The target was an ASCH domain-containing protein from Streptomycetaceae.

Target sequence: MNHIDVRVLTLRQPWASCIAYGTKRIDNRPQSTDYRGIVLVHAGPNTDHTAWNLPLTRPFLRRPLPSTAILAVALLEDCHPDDGYCTLWSAHERWHWRLTRVVPLVRPVPCPGATNRLWTPPAPLLAHPRICEALEAARA

Starting binder sequence: MESLEEKFVQKYMKIEKAYQEYRELNGDDKEIRERIIKLAKKLIKELKPHVKDSKIYKKMYKFLKKMLKEVKKQ

Here is the predicted structure of the unmutated complex.
């Protein structure tokens, strides 16, 4: 059995789609994390309505927004306070969780929400064929 | 039918995606580097008359100049 250090990173829409299908590579959080490694980018059931008036999100609001699904695989490589290399996606007074190597899944994989923002995927999720394929590609 | 803002955002995201790829290769791709330089210089010129019109244009202008500076380093 392959023991993979993988987490699920849950975001509200449209932010999950902005990461998976756009150029958003910073997740803005009130807290830091020591986790570094592979994350499954997960769209939770809820939406962030403050995003509807932002120019950067507008292209994603004109297309379907998957919810309760894994959209992509990425690498959580860095976590820094709002005082470093900021992008157009960064928010003030937040920790910036930086993602790289974002690869969208061929199709989203249904995945119910969880209460935590960063959590350990259950074994059935890791066994899903599209998740397995994406994880193998991310390690190559 | 796309607004000017939408067109600028699309052009910016194209450049930002190329910049992200360049960074993931640790700057080891001359073709991506030259593409970023060409596209960023063009968009900077297009944005400059509009930077007072919106904070998003001013931020795009700022970050494009930063990307260009980083990409030109050895």
């Amino acid at each position: 059995m392959n023991h993979i250090d993988v987490r699920v990173l849950t975001l509200r829409q449209p932010w999950a789609s902005c990461i998976a299908y756009g150029t958003k590579r910073i997740d803005n959080r009130p807290q830091s994390t020591d986790y570094r490694g592979i994350v499954l980018v997960h769209a939770g059931p809820n939406t962030d309505h403050t995003a509807w008036n932002l120019p950067l999100t507008r292209p994603f609001l004109r297309r379907p927004l998957p919810s309760t699904a894994i959209l992509a695989v990425a690498l959580l490589e860095d976590c820094h306070p709002d005082d470093g290399y900021c992008t157009l996606w960064s928010a003030h007074e937040r920790w910036h969780w930086r993602l790289t190597r974002v690869v969208p899944l061929v199709r989203p994989v249904p995945c119910p929400g969880a209460t935590n923002r960063l959590w350990t995927p259950p074994a059935p999720l890791l066994a899903h064929p599209r998740i397995c394929e994406a994880l193998e590609a991310a390690r190559a | 039918m796309e607004s000017l803002e939408e067109k600028f955002v699309q052009k910016y995201m194209k450049i930002e995606k190329a910049y992200q790829e360049y960074r993931e290769l640790n700057g080891d791709d001359k073709e991506i580097r030259e593409r970023i330089i060409k596209l960023a210089k063009k968009l900077i010129k297009e944005l400059k008359p509009h930077v007072k019109d919106s904070k998003i244009y001013k931020k795009m202008y700022k970050f494009l100049k930063k990307m260009l500076k980083e990409v030109k380093k050895q």

All structures and outcomes described here were computed predictions, and none was confirmed by experiment.

## Positions 6, 24 and 66

The mutant p.Glu6Arg + p.Glu24Asp + p.Lys66Thr ranked worse than the starting design and was discarded. Binder Glu6 had only grazed target Arg58 and Arg62, whereas Arg6 brought a like charge close to Arg62. Binder Asp24 rested against target Arg101 without the former hydrogen bond to its backbone, and Thr66 made no lasting contact. Repulsion at position 6 was a plausible cause, although it was not isolated.

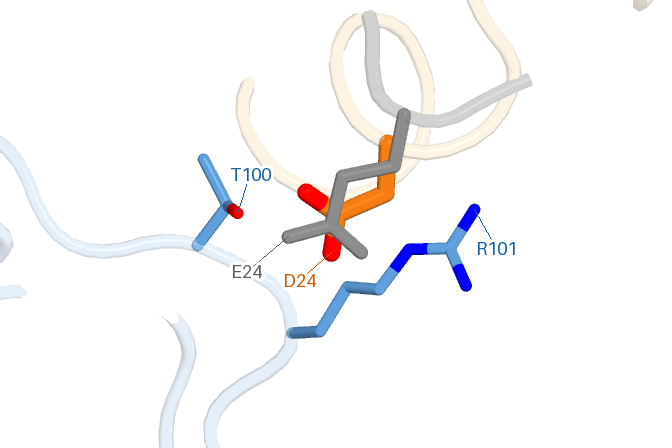
Binder p.Glu24Asp beside target Thr100 and Arg101, with the old side chain in gray, the new one in orange and target residues in blue. Throughout, dashed lines are the polar contacts of just the one model drawn; the text follows the consensus of the predictions, so the two can differ.

## Position 63

With p.Phe63Ser, the design was predicted to bind far worse, and the starting sequence was kept. Phe63, in binder helix 3, had lain against target loop residues Cys86, Thr87 and Leu88. With serine, the binder could not be placed reliably, suggesting that a small polar side chain offered this loop too little nonpolar surface.

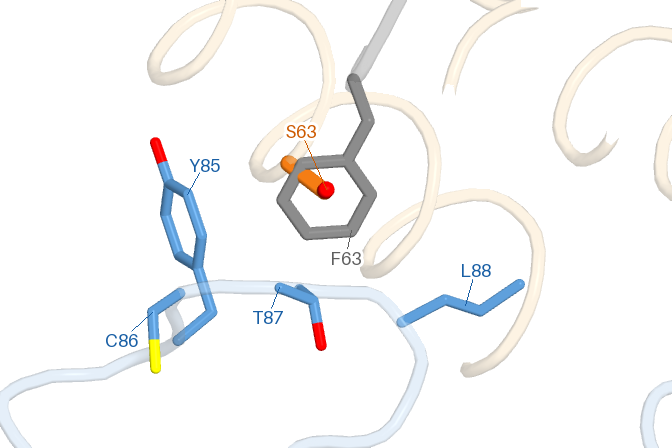
Binder p.Phe63Ser with target Tyr85, Cys86, Thr87 and Leu88.

## Position 6

Predicted binding was improved by p.Glu6Asp, which gave the best design so far. Where the glutamate in binder helix 1 had merely brushed target Arg58 and Arg62, aspartate formed salt bridges with both. Since the charge was the same, the shorter side chain probably positioned its carboxylate more favorably.

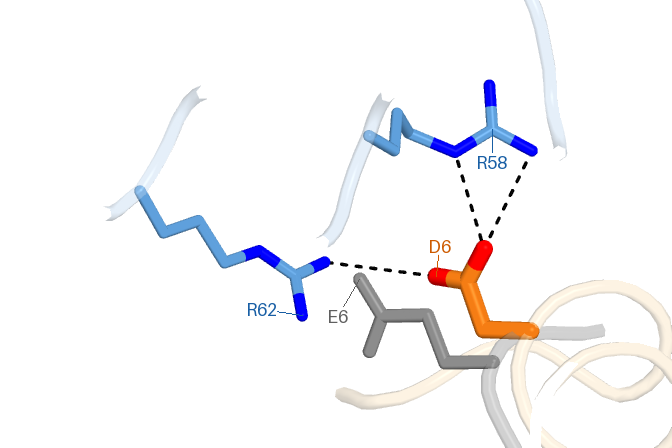
Binder p.Glu6Asp beside target Arg58 and Arg62.

## Positions 13 and 63

The pair p.Met13Phe + p.Phe63Val left predicted binding essentially unchanged and was not retained. Binder Phe13 kept the methionine's contacts with target Leu56 and Trp89 and added Thr23. Binder Val63 met only Thr87 of the target stretch from Tyr85 to Leu88 that phenylalanine had covered. Elsewhere, binder Tyr12 gained a hydrogen bond to the target Leu88 backbone, and binder Arg23 a salt bridge with target Glu77, so gains may have offset losses.

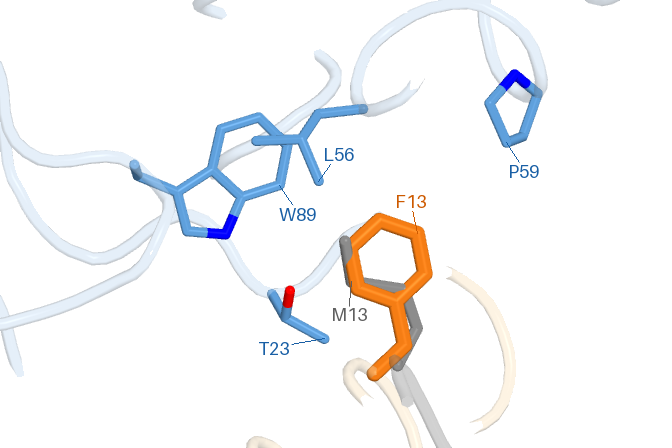
Binder p.Met13Phe among target Thr23, Leu56, Pro59 and Trp89.

## Positions 20, 24 and 63

The mutant p.Gln20Asn + p.Glu24Asp + p.Phe63Val ranked better and became the best design so far. Binder Asn20 and Asp24 preserved hydrogen bonds to the target backbone at Thr23 and Arg101, respectively, and Asp24 also leaned against Arg101. Binder Val63 touched target Tyr85 and Thr87.

The polar contacts of binder Tyr12 and Arg23 seen in the preceding mutant appeared again. Both mutants contained Val63, so the smaller side chain may have let the binder settle differently, but the gain could not be assigned to any single substitution.

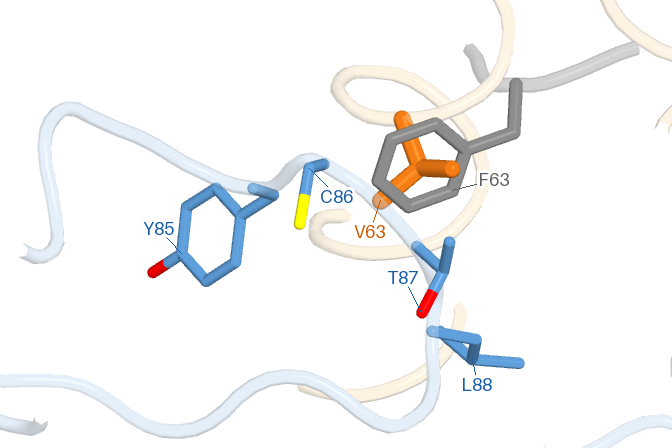
Binder p.Phe63Val with the target loop from Tyr85 to Leu88.

## Positions 17 and 66

The ranking hardly moved with p.Lys17Thr + p.Lys66Gln, and neither substitution was kept. Binder residue 17 only skimmed target Thr23 in either form. Binder Gln66 gave up the lysine's salt bridge with target Asp83, which implied that this pairing contributed little.

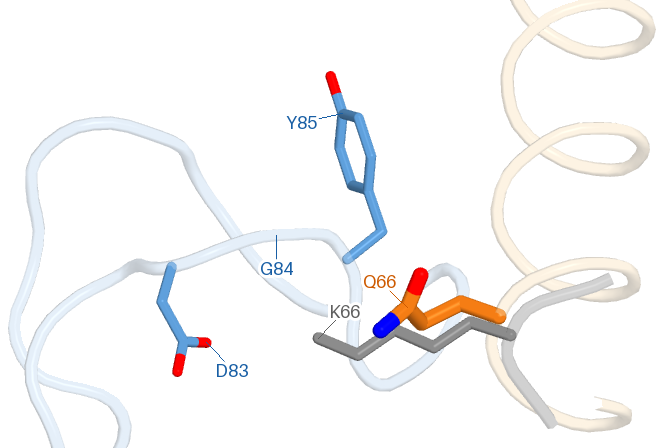
Binder p.Lys66Gln near target Asp83, Gly84 and Tyr85.

## Position 5

Predicted binding was about the same after p.Glu5Thr, which was not carried forward. Threonine maintained contact with target Pro55 but lost the salt bridge to Arg58. That bridge appeared dispensable, perhaps because binder Asp6 could pair with the same arginine.

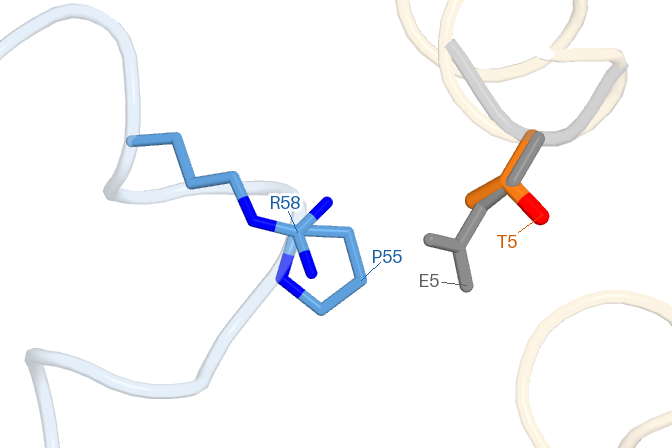
Binder p.Glu5Thr beside target Pro55 and Arg58.

## Positions 12, 16 and 59

The modelled interface deteriorated sharply with p.Tyr12Met + p.Glu16Met + p.Lys59Tyr, and the mutant was dropped. Both methionines still touched the target, but the hydrogen bonds from binder Tyr12 to the target Leu88 backbone, and from binder Glu16 to target Thr23 and Trp89, were gone. Binder Tyr59 reproduced the lysine's contacts. The likelier explanation therefore lay at positions 12 and 16, where nonpolar packing apparently could not replace hydrogen bonding.

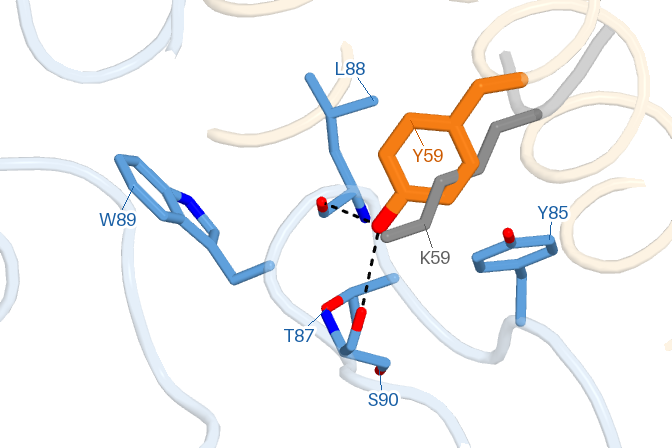
Binder p.Lys59Tyr with target Tyr85, Thr87, Leu88, Trp89 and Ser90.

## Position 59

The mutant p.Lys59Arg ranked level with the best design so far and did not replace it. Arginine no longer packed against target Leu88, but it kept the Tyr85 contact and the hydrogen bonds to the Leu88 and Ser90 backbone. Either long hydrogen-bond donor seemed to suit this loop.

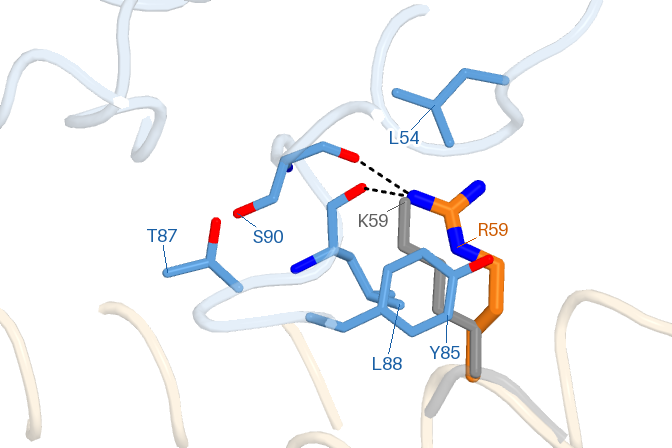
Binder p.Lys59Arg among target Leu54, Tyr85, Thr87, Leu88 and Ser90.

## Positions 5, 16 and 23

Predicted binding was greatly reduced by p.Glu5Asn + p.Glu16Lys + p.Arg23Lys, and the mutant was rejected. No dependable binding arrangement emerged, so its contacts could not be assessed. Charge reversal at binder Glu16, previously hydrogen-bonded to target Thr23 and Trp89, was a reasonable suspect, because a charged lysine cannot accept hydrogen bonds. The other substitutions could also have contributed.

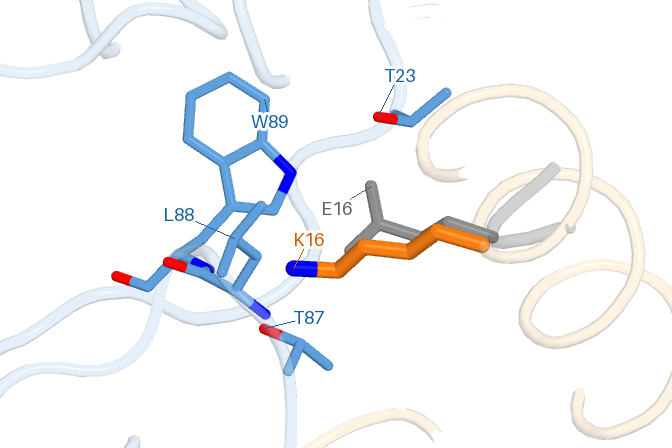
Binder p.Glu16Lys, superimposed on the earlier design's pose, with target Thr23, Thr87, Leu88 and Trp89.

## Position 19

The substitution p.Tyr19Met made no appreciable difference to the ranking and was set aside. Binder Tyr19 had scarcely reached target Arg98, and methionine had no persistent partner. The salt bridge between binder Arg23 and target Glu77 also disappeared, at little apparent cost.

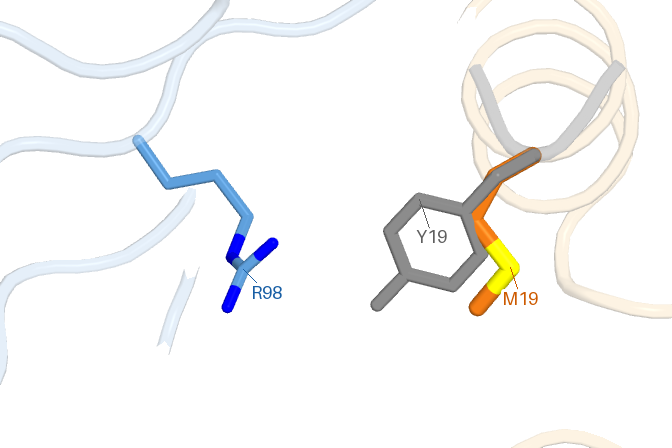
Binder p.Tyr19Met near target Arg98.

## Positions 23 and 62

The mutant p.Arg23Pro + p.Lys62Thr ranked far worse and was discarded. Binder Pro23 lost the arginine's contacts with target Glu77 and Arg98, and neighboring Asp24 parted from target Arg101. Binder Thr62 still met target Tyr85, as lysine had. Proline lacks the backbone amide hydrogen needed within a helix, so it may have distorted this end of helix 1.

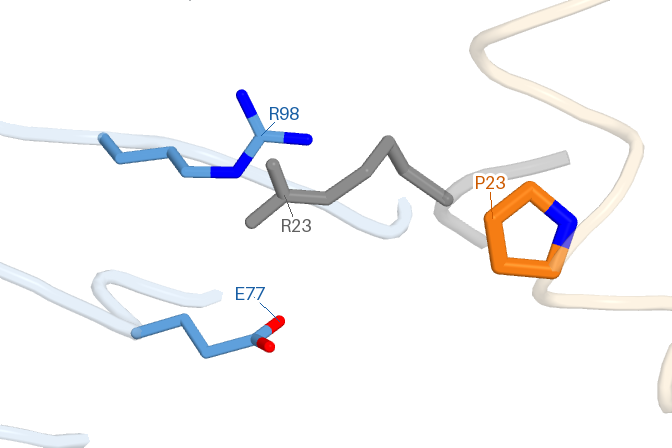
Binder p.Arg23Pro with target Glu77 and Arg98.

## Positions 12 and 63

With p.Tyr12Leu + p.Val63Leu, the design was predicted to bind much worse, and both substitutions were dropped. Binder Leu12 touched target Leu88 but could not hydrogen-bond to its backbone, and binder Lys59 lost its bond there too. Binder Leu63 contacted target Thr87 and Leu88 in place of Tyr85 and Thr87. Removal of Tyr12 had again accompanied a large decline, which pointed to its importance without proving it.

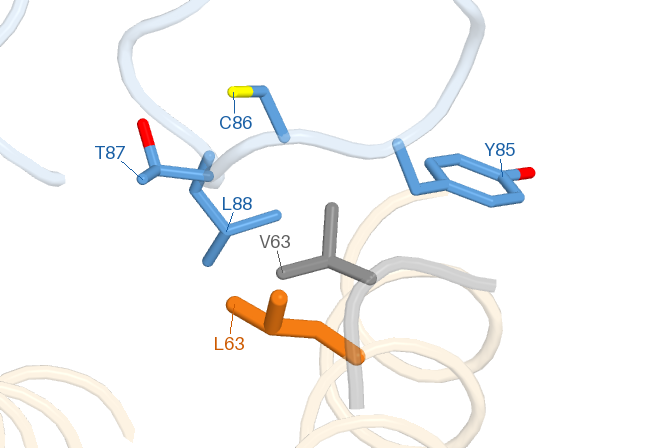
Binder p.Val63Leu beside target Tyr85, Cys86, Thr87 and Leu88.

## Positions 5 and 56

Predicted binding held steady with p.Glu5Thr + p.Ile56Leu, leaving the best design so far in place. Binder Thr5 again lacked the salt bridge to target Arg58. At binder position 56, leucine met target Pro55 and Leu88 just as isoleucine had, consistent with their similar size and hydrophobicity.

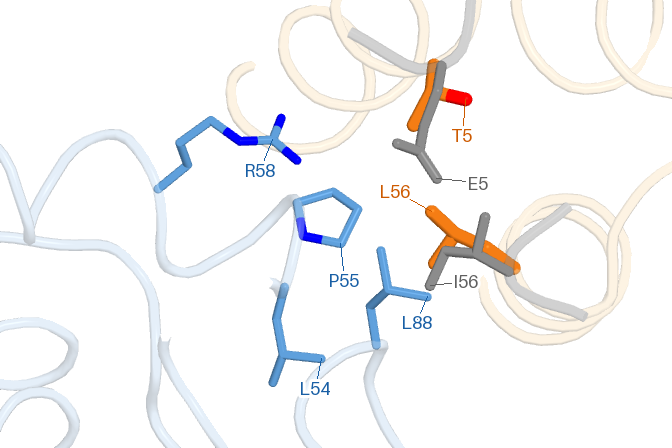
Binder p.Glu5Thr + p.Ile56Leu with target Leu54, Pro55, Arg58 and Leu88.

## Positions 13 and 56

The modelled interface improved with p.Met13Ile + p.Ile56Phe, and this mutant became the best design so far. Binder Met13 had rested on target Leu56, whereas Ile13 engaged Pro59 and Phe60. Binder Phe56 retained the contacts with target Pro55 and Leu88, while binder Val9 and Lys17 newly reached target Pro59 and Thr23, respectively. Wider coverage of the target's nonpolar helical surface probably helped, although neither substitution was tested alone.

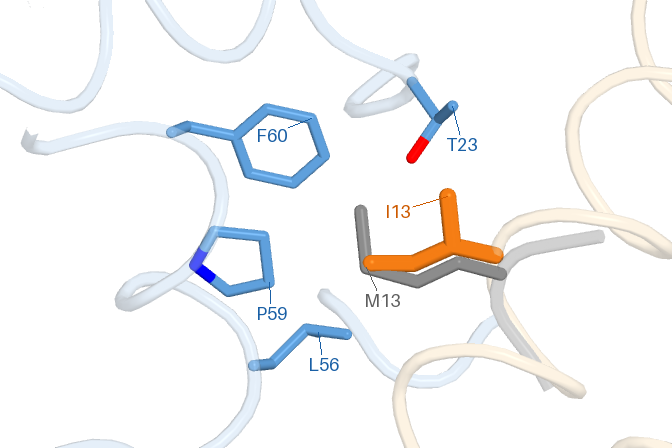
Binder p.Met13Ile among target Thr23, Leu56, Pro59 and Phe60.

## Position 1

The mutant p.Met1Asn ranked about the same and was not adopted. Neither side chain, in the loop at the binder's amino terminus, made sustained contact with the target.

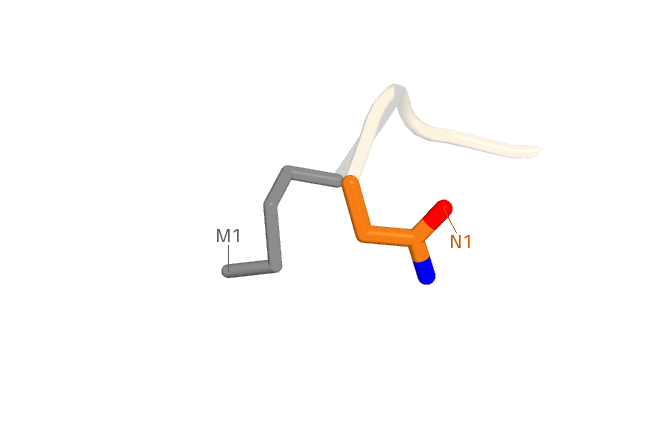
Binder p.Met1Asn, with no target residue near enough to be drawn.

## Position 23

Predicted binding was effectively unchanged by p.Arg23Gln, so arginine stayed. Binder Arg23 had formed a salt bridge with target Glu77 while lying against the like-charged Arg98, whereas glutamine only brushed Arg98. Losing an attraction and a repulsion together may have balanced out. This tolerance also suggested that the earlier proline mutant had suffered from more than the absence of arginine.

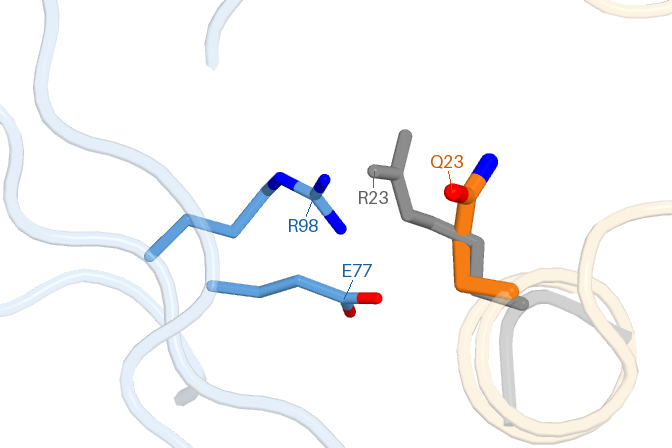
Binder p.Arg23Gln beside target Glu77 and Arg98.

## Positions 5, 7 and 23

The combination p.Glu5Thr + p.Lys7Gln + p.Arg23Gln ranked on a par with the best design so far and was not retained. Binder residue 7 had no stable target partner in either form. Binder Thr5 and Gln23 lacked the salt bridges to target Arg58 and Glu77, which thus appeared dispensable even together.

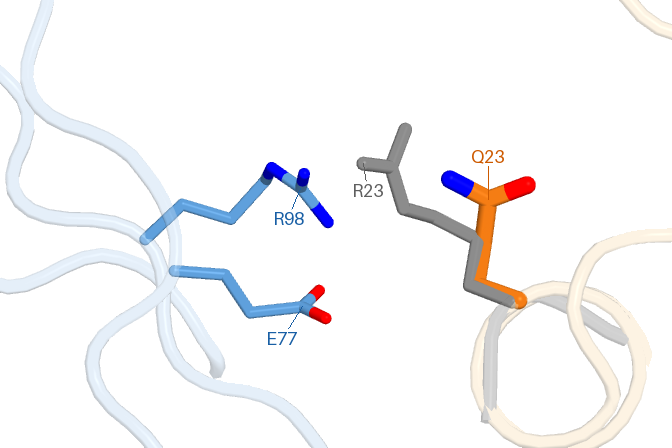
The p.Arg23Gln substitution of this binder mutant, with target Glu77 and Arg98.

## The final design and the target's preferences

The best design overall carried p.Glu6Asp + p.Met13Ile + p.Gln20Asn + p.Glu24Asp + p.Ile56Phe + p.Phe63Val. It ranked far better than the starting design, and its interface was predicted with confidence.

Final binder sequence: MESLEDKFVQKYIKIEKAYNEYRDLNGDDKEIRERIIKLAKKLIKELKPHVKDSKFYKKMYKVLKKMLKEVKKQ

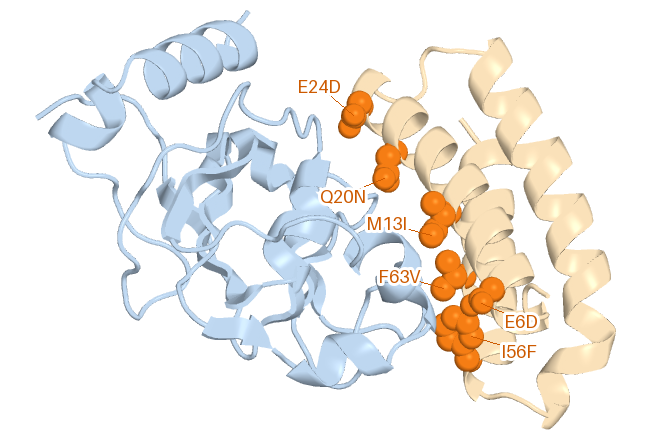
The final complex, with the target in pale blue, the binder in pale orange and side chains that differ from the start as orange spheres.

The predictions favored a binder whose helices 1 and 3 covered the target's nonpolar helical patch (Pro55, Leu56, Pro59 and Phe60) and its loop around Leu88. Binder Val9, Tyr12, Ile13, Phe56, Met60 and Val63 supplied this hydrophobic surface. Position 63 accommodated phenylalanine or valine, while leucine appeared only in a much poorer double mutant.

Around this core, the favored designs hydrogen-bonded to the target's loops. They used tyrosine at binder position 12 for the target Leu88 backbone, glutamate at 16 for Thr23 and Trp89, and lysine or arginine at 59 for the Leu88 and Ser90 backbone. Short polar side chains at binder positions 20 and 24 reached the target backbone at Thr23 and Arg101. Aspartate at binder position 6, facing target Arg58, was the only substitution shown to improve predicted binding by itself. Binder positions 1, 5, 7, 17, 19 and 66 tolerated change, as did 23 when given glutamine.

The predictions argued most directly against serine at binder position 63. On the less certain evidence of combined substitutions, they also favored avoiding a positive charge at 6, proline at 23, and replacements of Tyr12 or Glu16 that sacrifice their hydrogen bonds.